# Nanobody variants against limonene-1,2-epoxide hydrolase

The target was limonene-1,2-epoxide hydrolase from Sinobacterium, possibly a single domain of it.

Target sequence: MIDRVKAPECVENIALVKDFIAAIMRNEKAEILAFFAEQACYHNIPMEPRQGREEIWQELSIIHSLASAIDWQLHHIGSGEGGCVFTERSDRYQVRGQWVSFKVMGIFEIVDGRIMHWRDYFDLQQCMQQLS

Starting nanobody, numbered sequentially like the target: EVQLVESGGGLVQPGGSLRLSCAASGYDFSRRAFGWYRQAPGKGREFVAAITSSGSGLYADSVKGRFTISRDNSKNTVYLQMNSLRAEDTAVYYCAAPPGSSPIIAYWGQGTQVTVSS

Here is the predicted structure of the unmutated complex.
């Protein structure tokens, strides 16, 4: 058996991230949190990182409690060195009867079949200008 | 849950100054970005300024050079210093805190009225 980084692992990690995106859209707390390592770090790059499942849920629950529907549109997905997964997405949420959409680039670092590090890159000013 | 309370609005003459405050409570204030928005009568809400958790400010073109956003993490407060005020600045001013995982939804305060009139 080869090192932890191998072609089958890259395919498995892509599938895991696709499953995670589907879980996000189902919007069930226990299902979503099961994808994370206990010590996972979630970092919206223009903001401060969140450490551990409880902090991660505190962040996610804000939008997930307000949205009546969640539709993360996955445009591109691929893997890189060490089995990390890159995504290009339009994250869409239905809030107060209207759809809002934000463009995001994300990276997921997977350890032992769970998300250990998740970073999302986006233009903060562009996003904040849409909060009207 | 983040709660935001604006204060410092009032009536001021053109060319005057006001300082708005936004007291935040709830999650870890020092790790959040905050923004100021305004809504004039009969118009939609528009972006005024934002401040990152590290203290960097972002401004709408209409206020750049006249308004300064700042934060005091020890007081869990965001400020908007408004100088060289014009009639067009008349609006209800709202403080907002975007959520961490998605920047498309914000907690909003109740607003504070700023009126620029002679």
């Amino acid at each position: 058996m080869i090192d932890r980084v191998k072609a089958p692992e890259c395919v498995e990690n892509i599938a895991l991230v696709k499953d995670f995106i589907a879980a996000i859209m189902r919007n069930e707390k226990a299902e979503i949190l099961a994808f994370f390592a206990e010590q996972a770090c979630y970092h919206n790059i223009p903001m401060e990182p969140r450490q551990g499942r409880e902090e991660i849920w505190q962040e996610l629950s804000i939008i997930h409690s307000l949205a009546s529907a969640i539709d993360w549109q996955l445009h591109h997905i691929g893997s890189g060195e060490g089995g990390c997964v890159f995504t290009e997405r339009s994250d869409r949420y239905q809030v107060r009867g209207q759809w809002v959409s934000f463009k995001v680039m994300g990276i997921f670092e997977i350890v032992d079949g769970r998300i250990m590090h998740w970073r999302d890159y986006f233009d903060l000013q562009q996003c904040m200008q849409q909060l009207s | 849950e983040v709660q935001l309370v604006e204060s410092g609005g009032g009536l001021v003459q053109p060319g005057g100054s006001l300082r708005l405050s936004c007291a935040a409570s709830g999650y870890d204030f020092s790790r959040r970005a905050f923004g100021w928005y305004r809504q004039a009568p009969g118009k939609g809400r528009e972006f005024v300024a934002a401040i990152t958790s590290s203290g960097s400010g972002l401004y709408a073109d209409s206020v750049k050079g006249r308004f300064t956003i700042s934060r005091d993490n020890s007081k869990n407060t965001v400020y908007l210093q408004m100088n060289s005020l014009r009639a067009e600045d008349t609006a209800v001013y709202y403080c907002a805190a975007p959520p961490g995982s998605s920047p498309i939804i914000a907690y909003w305060g109740q607003g504070t009225q700023v009126t620029v009139s002679s």

Binding was never measured, and every structure and effect described here came from computational prediction.

## CDR3 and the surface around the target's Met128

With Pro98→Ala and Ile104→Ala introduced, the binder's predicted affinity held about steady, and the starting design remained the incumbent. Ala98 kept the target's Met128 but lost Met47. Ala104 kept the target's Phe102 but no longer reached Ile63, Tyr93 or Val100, which suggested that those hydrophobic contacts were dispensable in this pose.

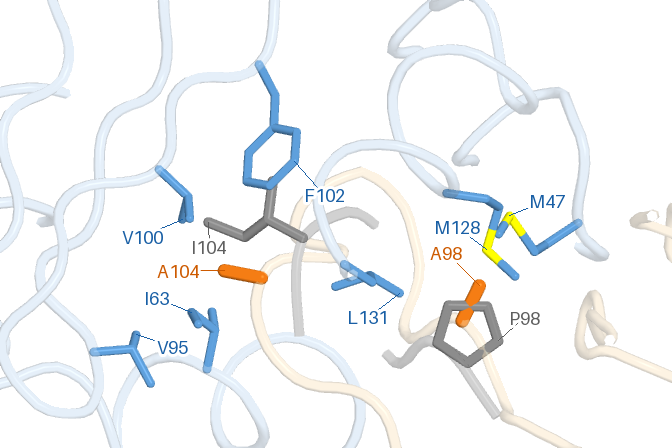
Pro98→Ala and Ile104→Ala with the target's Met47, Ile63, Phe102 and Met128, showing old side chains in gray, new ones in orange and target residues in blue. Here and below, any dashes link polar atoms that lie close in one sampled model; the discussion ignores those that don't recur across predictions.

The swaps Phe34→Leu and Ala50→Met left the binder with weaker predicted binding. Phe34 had grazed the target's Met128, and Ala50 had rested against it. A longer side chain at 50 may have crowded that methionine, but the variant had no reliable pose to check.

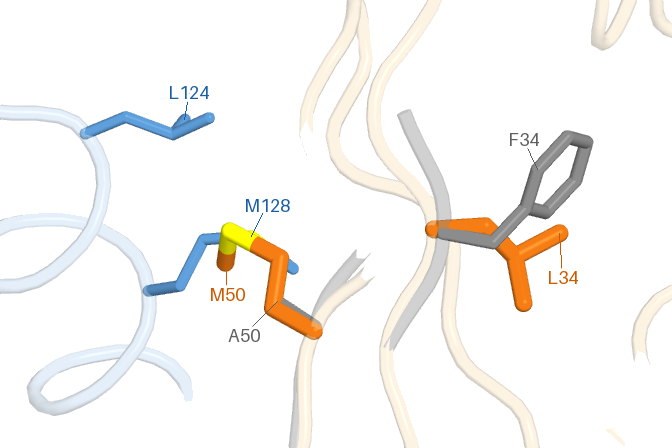
Phe34→Leu and Ala50→Met laid onto the earlier pose, with the target's Leu124 and Met128.

A binder with Gly35→Phe and Thr52→Ser was expected to bind less avidly than the incumbent. Gly35 had just reached the target's Met128, and Thr52 had brushed Pro46 and Leu124. No dependable pose emerged; perhaps there was no room for a ring at 35.

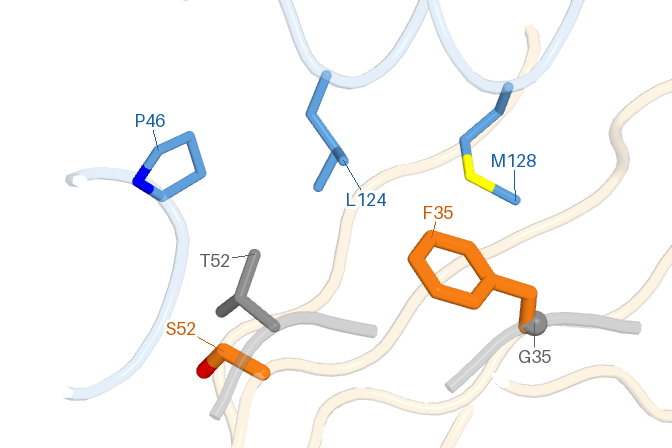
Gly35→Phe and Thr52→Ser with the target's Pro46, Leu124 and Met128.

With Arg32→Thr and Pro103→Met in place, modelled affinity fell and the pose became uncertain. Arg32 had formed a salt bridge with the target's Glu59, despite lying near the like-charged Arg50, while Pro103 had nestled against the target's Phe122 and Cys127. Losing either the charge pair or the rigid ring could have been responsible.

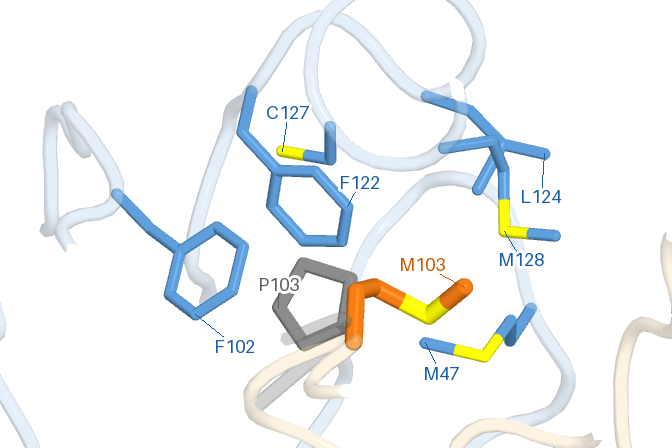
Pro103→Met with the target's Phe122, Leu124 and Cys127.

Pro98→Gly with Ser101→Gly probably loosened binding, according to the prediction. Pro98 had lain against the target's Met47 and Met128, and Ser101 against Tyr42 and Leu60, with a backbone hydrogen bond to Tyr42. The added glycines may have made CDR3 too flexible, though no trustworthy pose was available to confirm it.

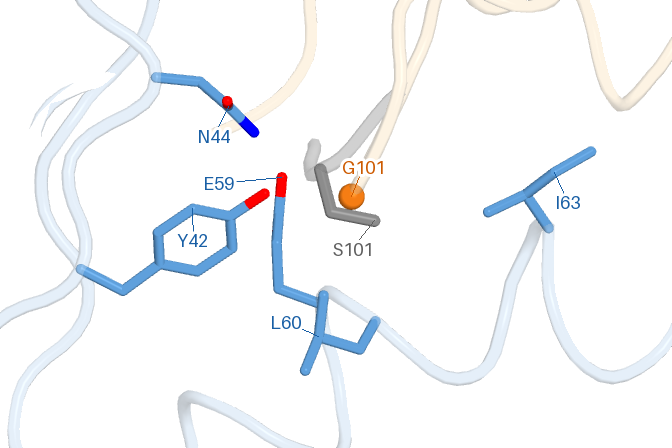
Ser101→Gly with the target's Tyr42, Asn44 and Leu60.

## CDR1 and its neighbours

The variant with Arg31→Asn and Gly35→Asn was predicted to bind less avidly than the incumbent, and could not be placed with confidence. Arg31 had touched the target's Glu48 and Arg50, hydrogen-bonded to the Pro49 backbone and paired with Glu55. Asparagine lacked that reach and charge, while Asn35 would have put a polar group near the target's Met128.

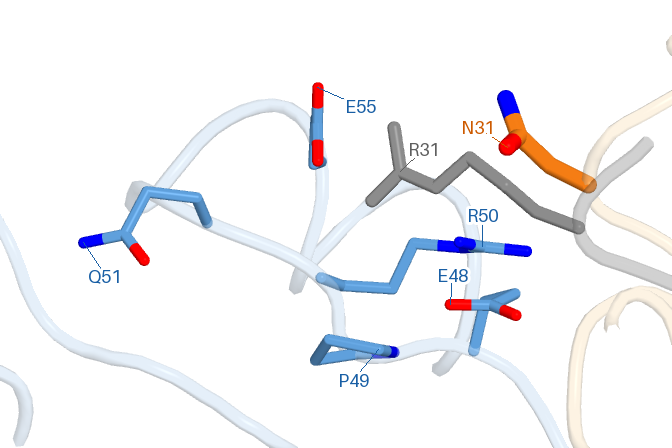
Arg31→Asn with the target's Glu48, Pro49, Arg50 and Glu55.

With Gly35→Ser and Tyr107→Phe introduced, computed affinity dropped, again without a settled pose. Tyr107 had leaned on the target's Ile62, which phenylalanine could in principle also do, so the contacts did not explain the loss. Every variant that replaced Gly35 had fared worse, but each carried a second swap.

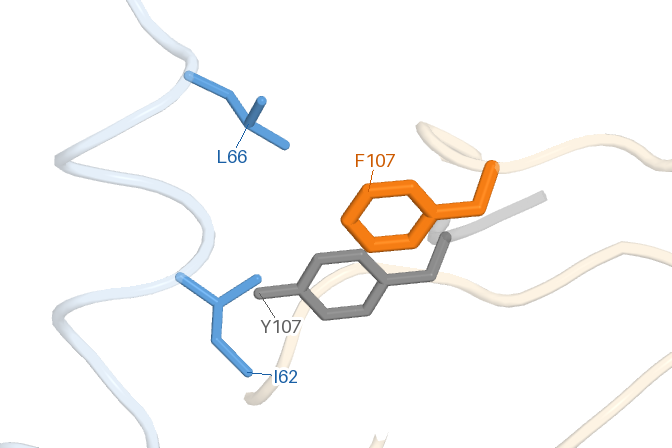
Tyr107→Phe with the target's Ile62 and Leu66.

Ala33→Leu left the binder with far tighter predicted binding, and this variant became the incumbent. Alanine had scarcely reached the target's Leu124, whereas leucine met Met47, Leu124 and Met128 together, apparently filling a hydrophobic gap. The binder's Ser101 also gained a hydrogen bond to the target's Glu48 backbone, and Ser102 gained one to Glu59. These gains evidently outweighed losses such as the salt bridge from binder Arg31 to target Glu55.

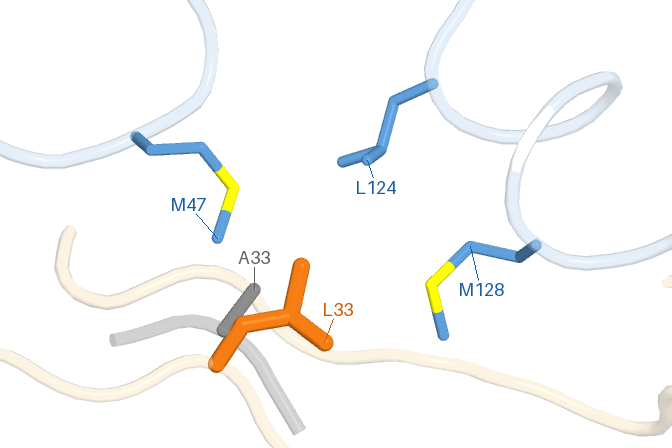
Ala33→Leu with the target's Met47, Leu124 and Met128.

A binder carrying Arg31→Trp was expected to bind far less avidly than the new incumbent. Arginine had lain along the target's Glu48 and hydrogen-bonded to the Pro49 backbone; tryptophan rested against Arg50 instead. The newly gained hydrogen bonds from the binder's Ser101 and Ser102 also vanished, suggesting that the ring disturbed the neighbouring polar network.

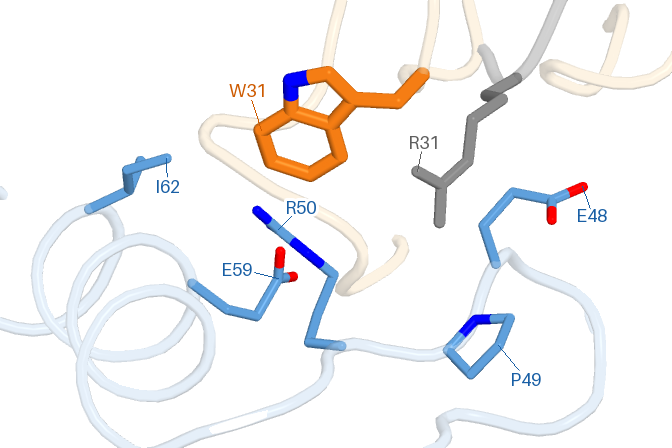
Arg31→Trp with the target's Glu48, Pro49 and Arg50.

## CDR2 and the target's acidic patch

With Leu58→Arg and Ser101→Lys introduced, predicted affinity fell and the pose shifted. Arg58 left the target's Leu124 and only skimmed Gln125. Lys101 abandoned serine's hydrogen bonds to the target's Glu48 and Glu59, reaching Tyr42 and forming a salt bridge with Asp120, close to the like-charged Arg89. The new charge pair apparently did not make up for the losses.

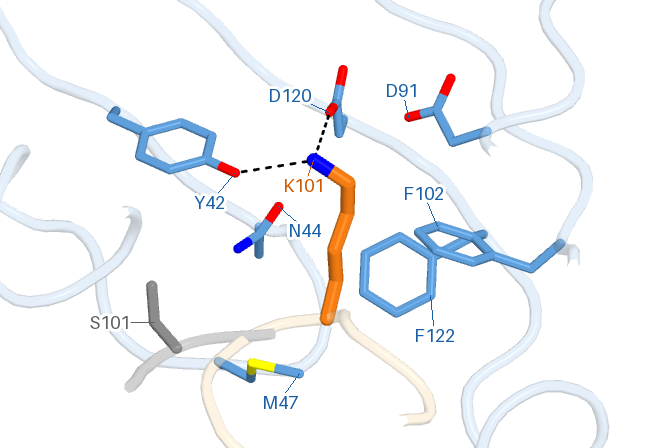
Ser101→Lys with the target's Tyr42, Asn44, Asp120 and Phe122, the old binder laid onto the new pose.

Leu58→Ser on its own also left the modelled binding weaker. Serine lost the target's Leu124 and hardly reached Gln125, and the binder's Ser101 and Ser102 shed hydrogen bonds. Hydrophobic bulk at 58 probably helped to seat the binder.

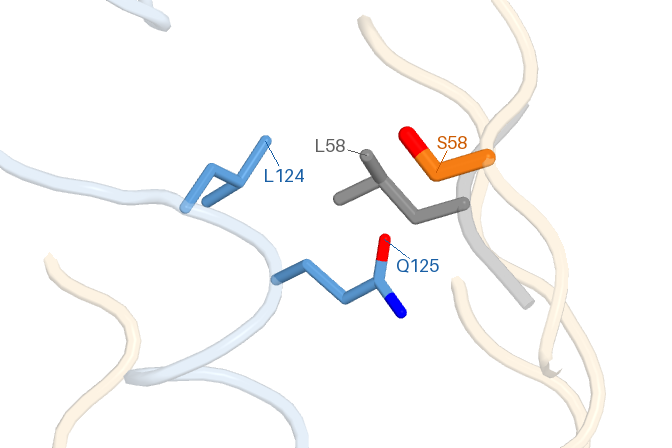
Leu58→Ser with the target's Leu124 and Gln125.

The binder with Thr52→Arg and Pro103→Asp was predicted to bind far less avidly than the incumbent, with no credible pose. Thr52 had sat at the edge of the target's Pro46 and Leu124, and Pro103 among Phe122, Leu124 and Cys127. Both swaps brought charge to largely nonpolar surroundings, a plausible cause.

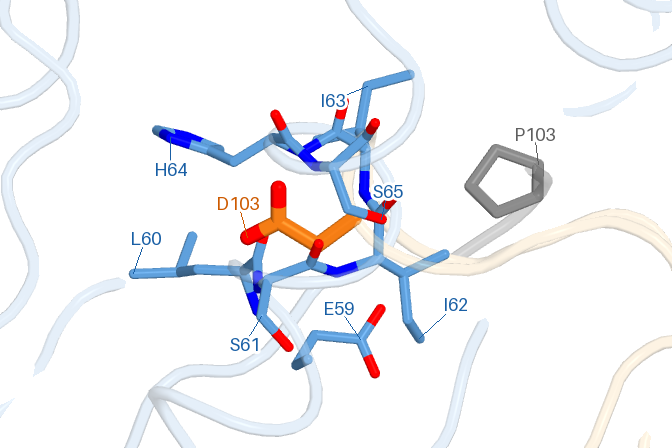
Pro103→Asp laid onto the earlier pose, with the target's Glu59, Ile62 and Ile63.

With Ser53→Asn and Ser101→Asp in place, computed affinity declined. Asn53 still touched the target's Glu48 but lost serine's hydrogen bond to it. Asp101 gained a salt bridge with the target's Arg50, yet lost the bond to the Glu48 backbone and sat close to Glu59, where repulsion may have offset the gain.

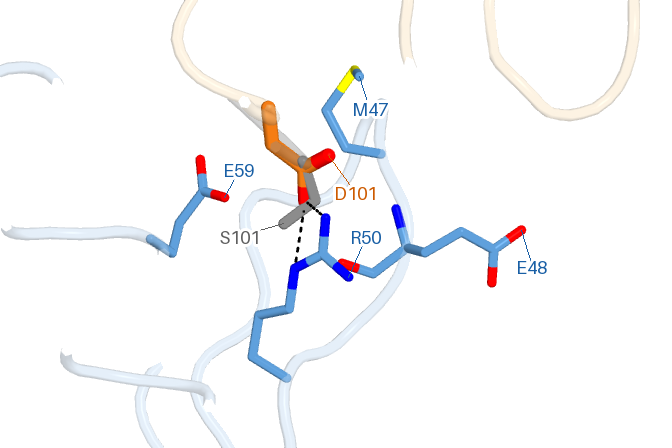
Ser101→Asp with the target's Met47, Glu48, Arg50 and Glu59.

## The CDR3 turn and the CDR2 edge

Gly100→Tyr with Ser102→Thr tightened predicted binding, making this variant the incumbent. Where glycine had made only glancing contacts, Tyr100 lay against the target's Arg50 and bonded to Glu59 through its backbone. Thr102 kept serine's hydrogen bonds to the target's Glu59, added one to Asn44 and touched Ile63, as suited a side chain with both a hydroxyl and a methyl. The variant did not separate the two contributions.

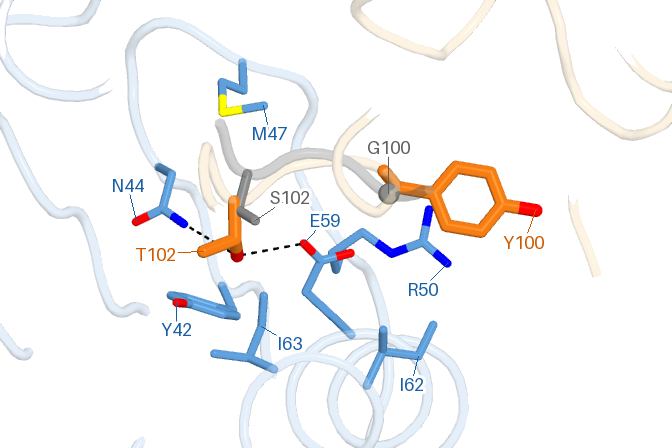
Gly100→Tyr and Ser102→Thr with the target's Asn44, Arg50, Glu59 and Ile63.

A binder with Pro103→Thr was expected to bind less avidly than the incumbent. Threonine hydrogen-bonded to the target's Cys127 backbone and touched Met128, but gave up proline's contacts with Met47 and Phe122. The binder's Leu33 lost the target's Met47 as well. Proline's nonpolar, rigid ring seemed worth more than the added bond.

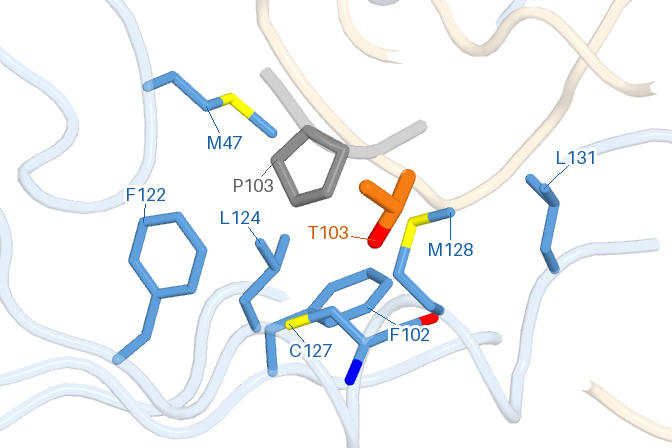
Pro103→Thr with the target's Met47, Phe122, Cys127 and Met128.

With Leu58→Ile and Ser101→Asn introduced, modelled affinity fell. Ile58 preserved leucine's contacts with the target's Leu124 and Gln125. Asn101 kept a backbone bond to the target's Asn44 and lay against Tyr42 and Glu59, but left Glu48 and Arg50, while the binder's Thr102 lost its hydrogen bonds. The disrupted network was the likely cost, though either swap could have caused it.

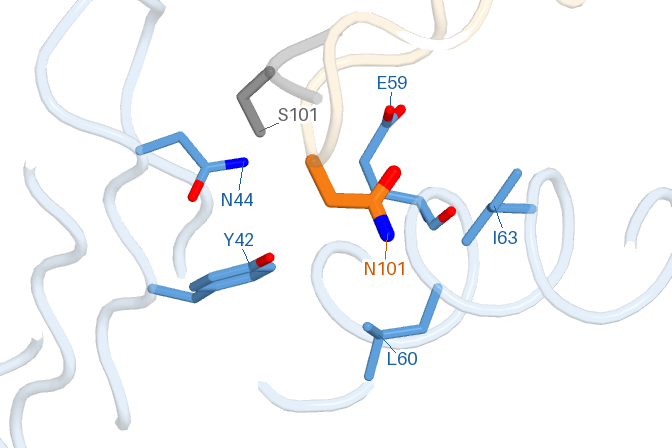
Ser101→Asn with the target's Tyr42, Asn44 and Glu59, the old binder laid onto the new pose.

Tyr100→Gly with Ser101→Asn left the binder with tighter predicted binding and gave a new incumbent. Gly100 lost tyrosine's contacts with the target's Arg50 and Glu59. This time Asn101 stayed against the target's Glu48 and Arg50, keeping backbone bonds to Asn44 and Glu59 and a bond to the Glu48 backbone. The binder's Pro99 and Ile104 gained the target's Leu66, and Ile104 also reached Val95. Glycine may have let the turn accommodate asparagine, although the previous variant had differed at 58 too.

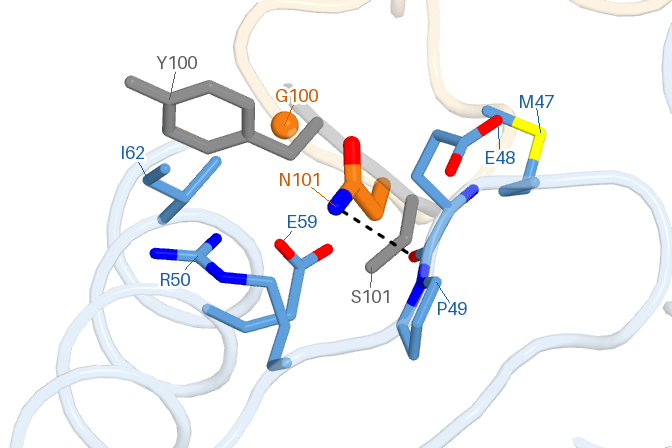
Tyr100→Gly and Ser101→Asn with the target's Glu48, Arg50, Glu59 and Ile62.

The variant with Thr52→Lys and Tyr59→Phe was predicted to bind less avidly than the incumbent. Lys52 made firmer contact with the target's Leu124, and Phe59 retained the backbone bond to Gln125. However, binder Leu58 lost target Gln125 and binder Ile104 lost target Leu66. These small changes did not clearly explain the outcome.

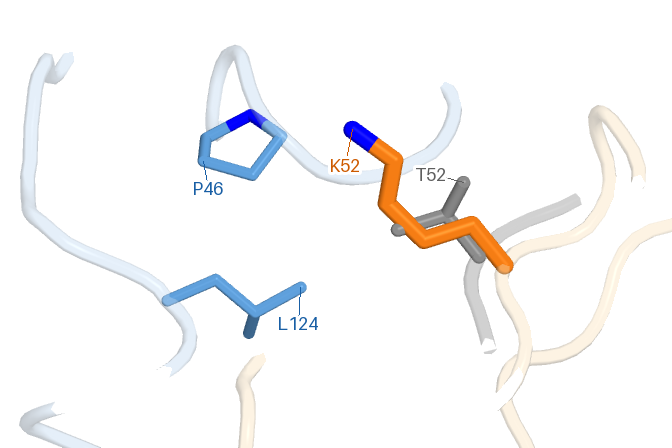
Thr52→Lys with the target's Pro46 and Leu124.

## The interface as a whole

The best design carried Ala33→Leu, Ser101→Asn and Ser102→Thr, with Gly100 restored. It had a confidently modelled interface and was predicted to bind far more tightly than the start.

Final sequence: EVQLVESGGGLVQPGGSLRLSCAASGYDFSRRLFGWYRQAPGKGREFVAAITSSGSGLYADSVKGRFTISRDNSKNTVYLQMNSLRAEDTAVYYCAAPPGNTPIIAYWGQGTQVTVSS

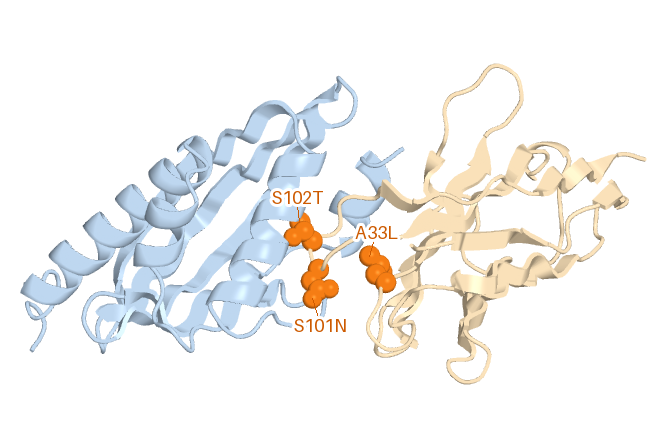
The final complex, with the target in pale blue, the binder in pale orange and side chains that differ from the start as orange spheres.

The predictions favored, above all, hydrophobic cover for the target's Met47, Leu124 and Met128. Leucine at binder position 33 supplied it and was the only swap shown to help on its own. Leu58 and Pro103 extended that cover across the target's Leu124, Phe122 and Cys127, and a small polar residue at either position weakened predicted binding. Framework residues Tyr37 and Phe47 also lay against the target's Met128.

Around the target's Asn44, Glu48 and Glu59, the predictions favored compact, neutral hydrogen-bonding residues: Ser53, Thr102, and serine at 101 or asparagine there with Gly100 beside it. They also favored keeping the long, positive Arg31, which finally paired with the target's Glu48. Binder Ile104 met the target's Leu66, Tyr93, Val95 and Phe102, though alanine had been tolerated there in the starting design.

The clearest thing to avoid was tryptophan at binder position 31. Charges at 52, 58, 101 or 103 and replacements of Gly35 also accompanied weaker predicted binding, but were tested only in pairs. Even a new salt bridge did not rescue variants that lost parts of the hydrogen-bond network.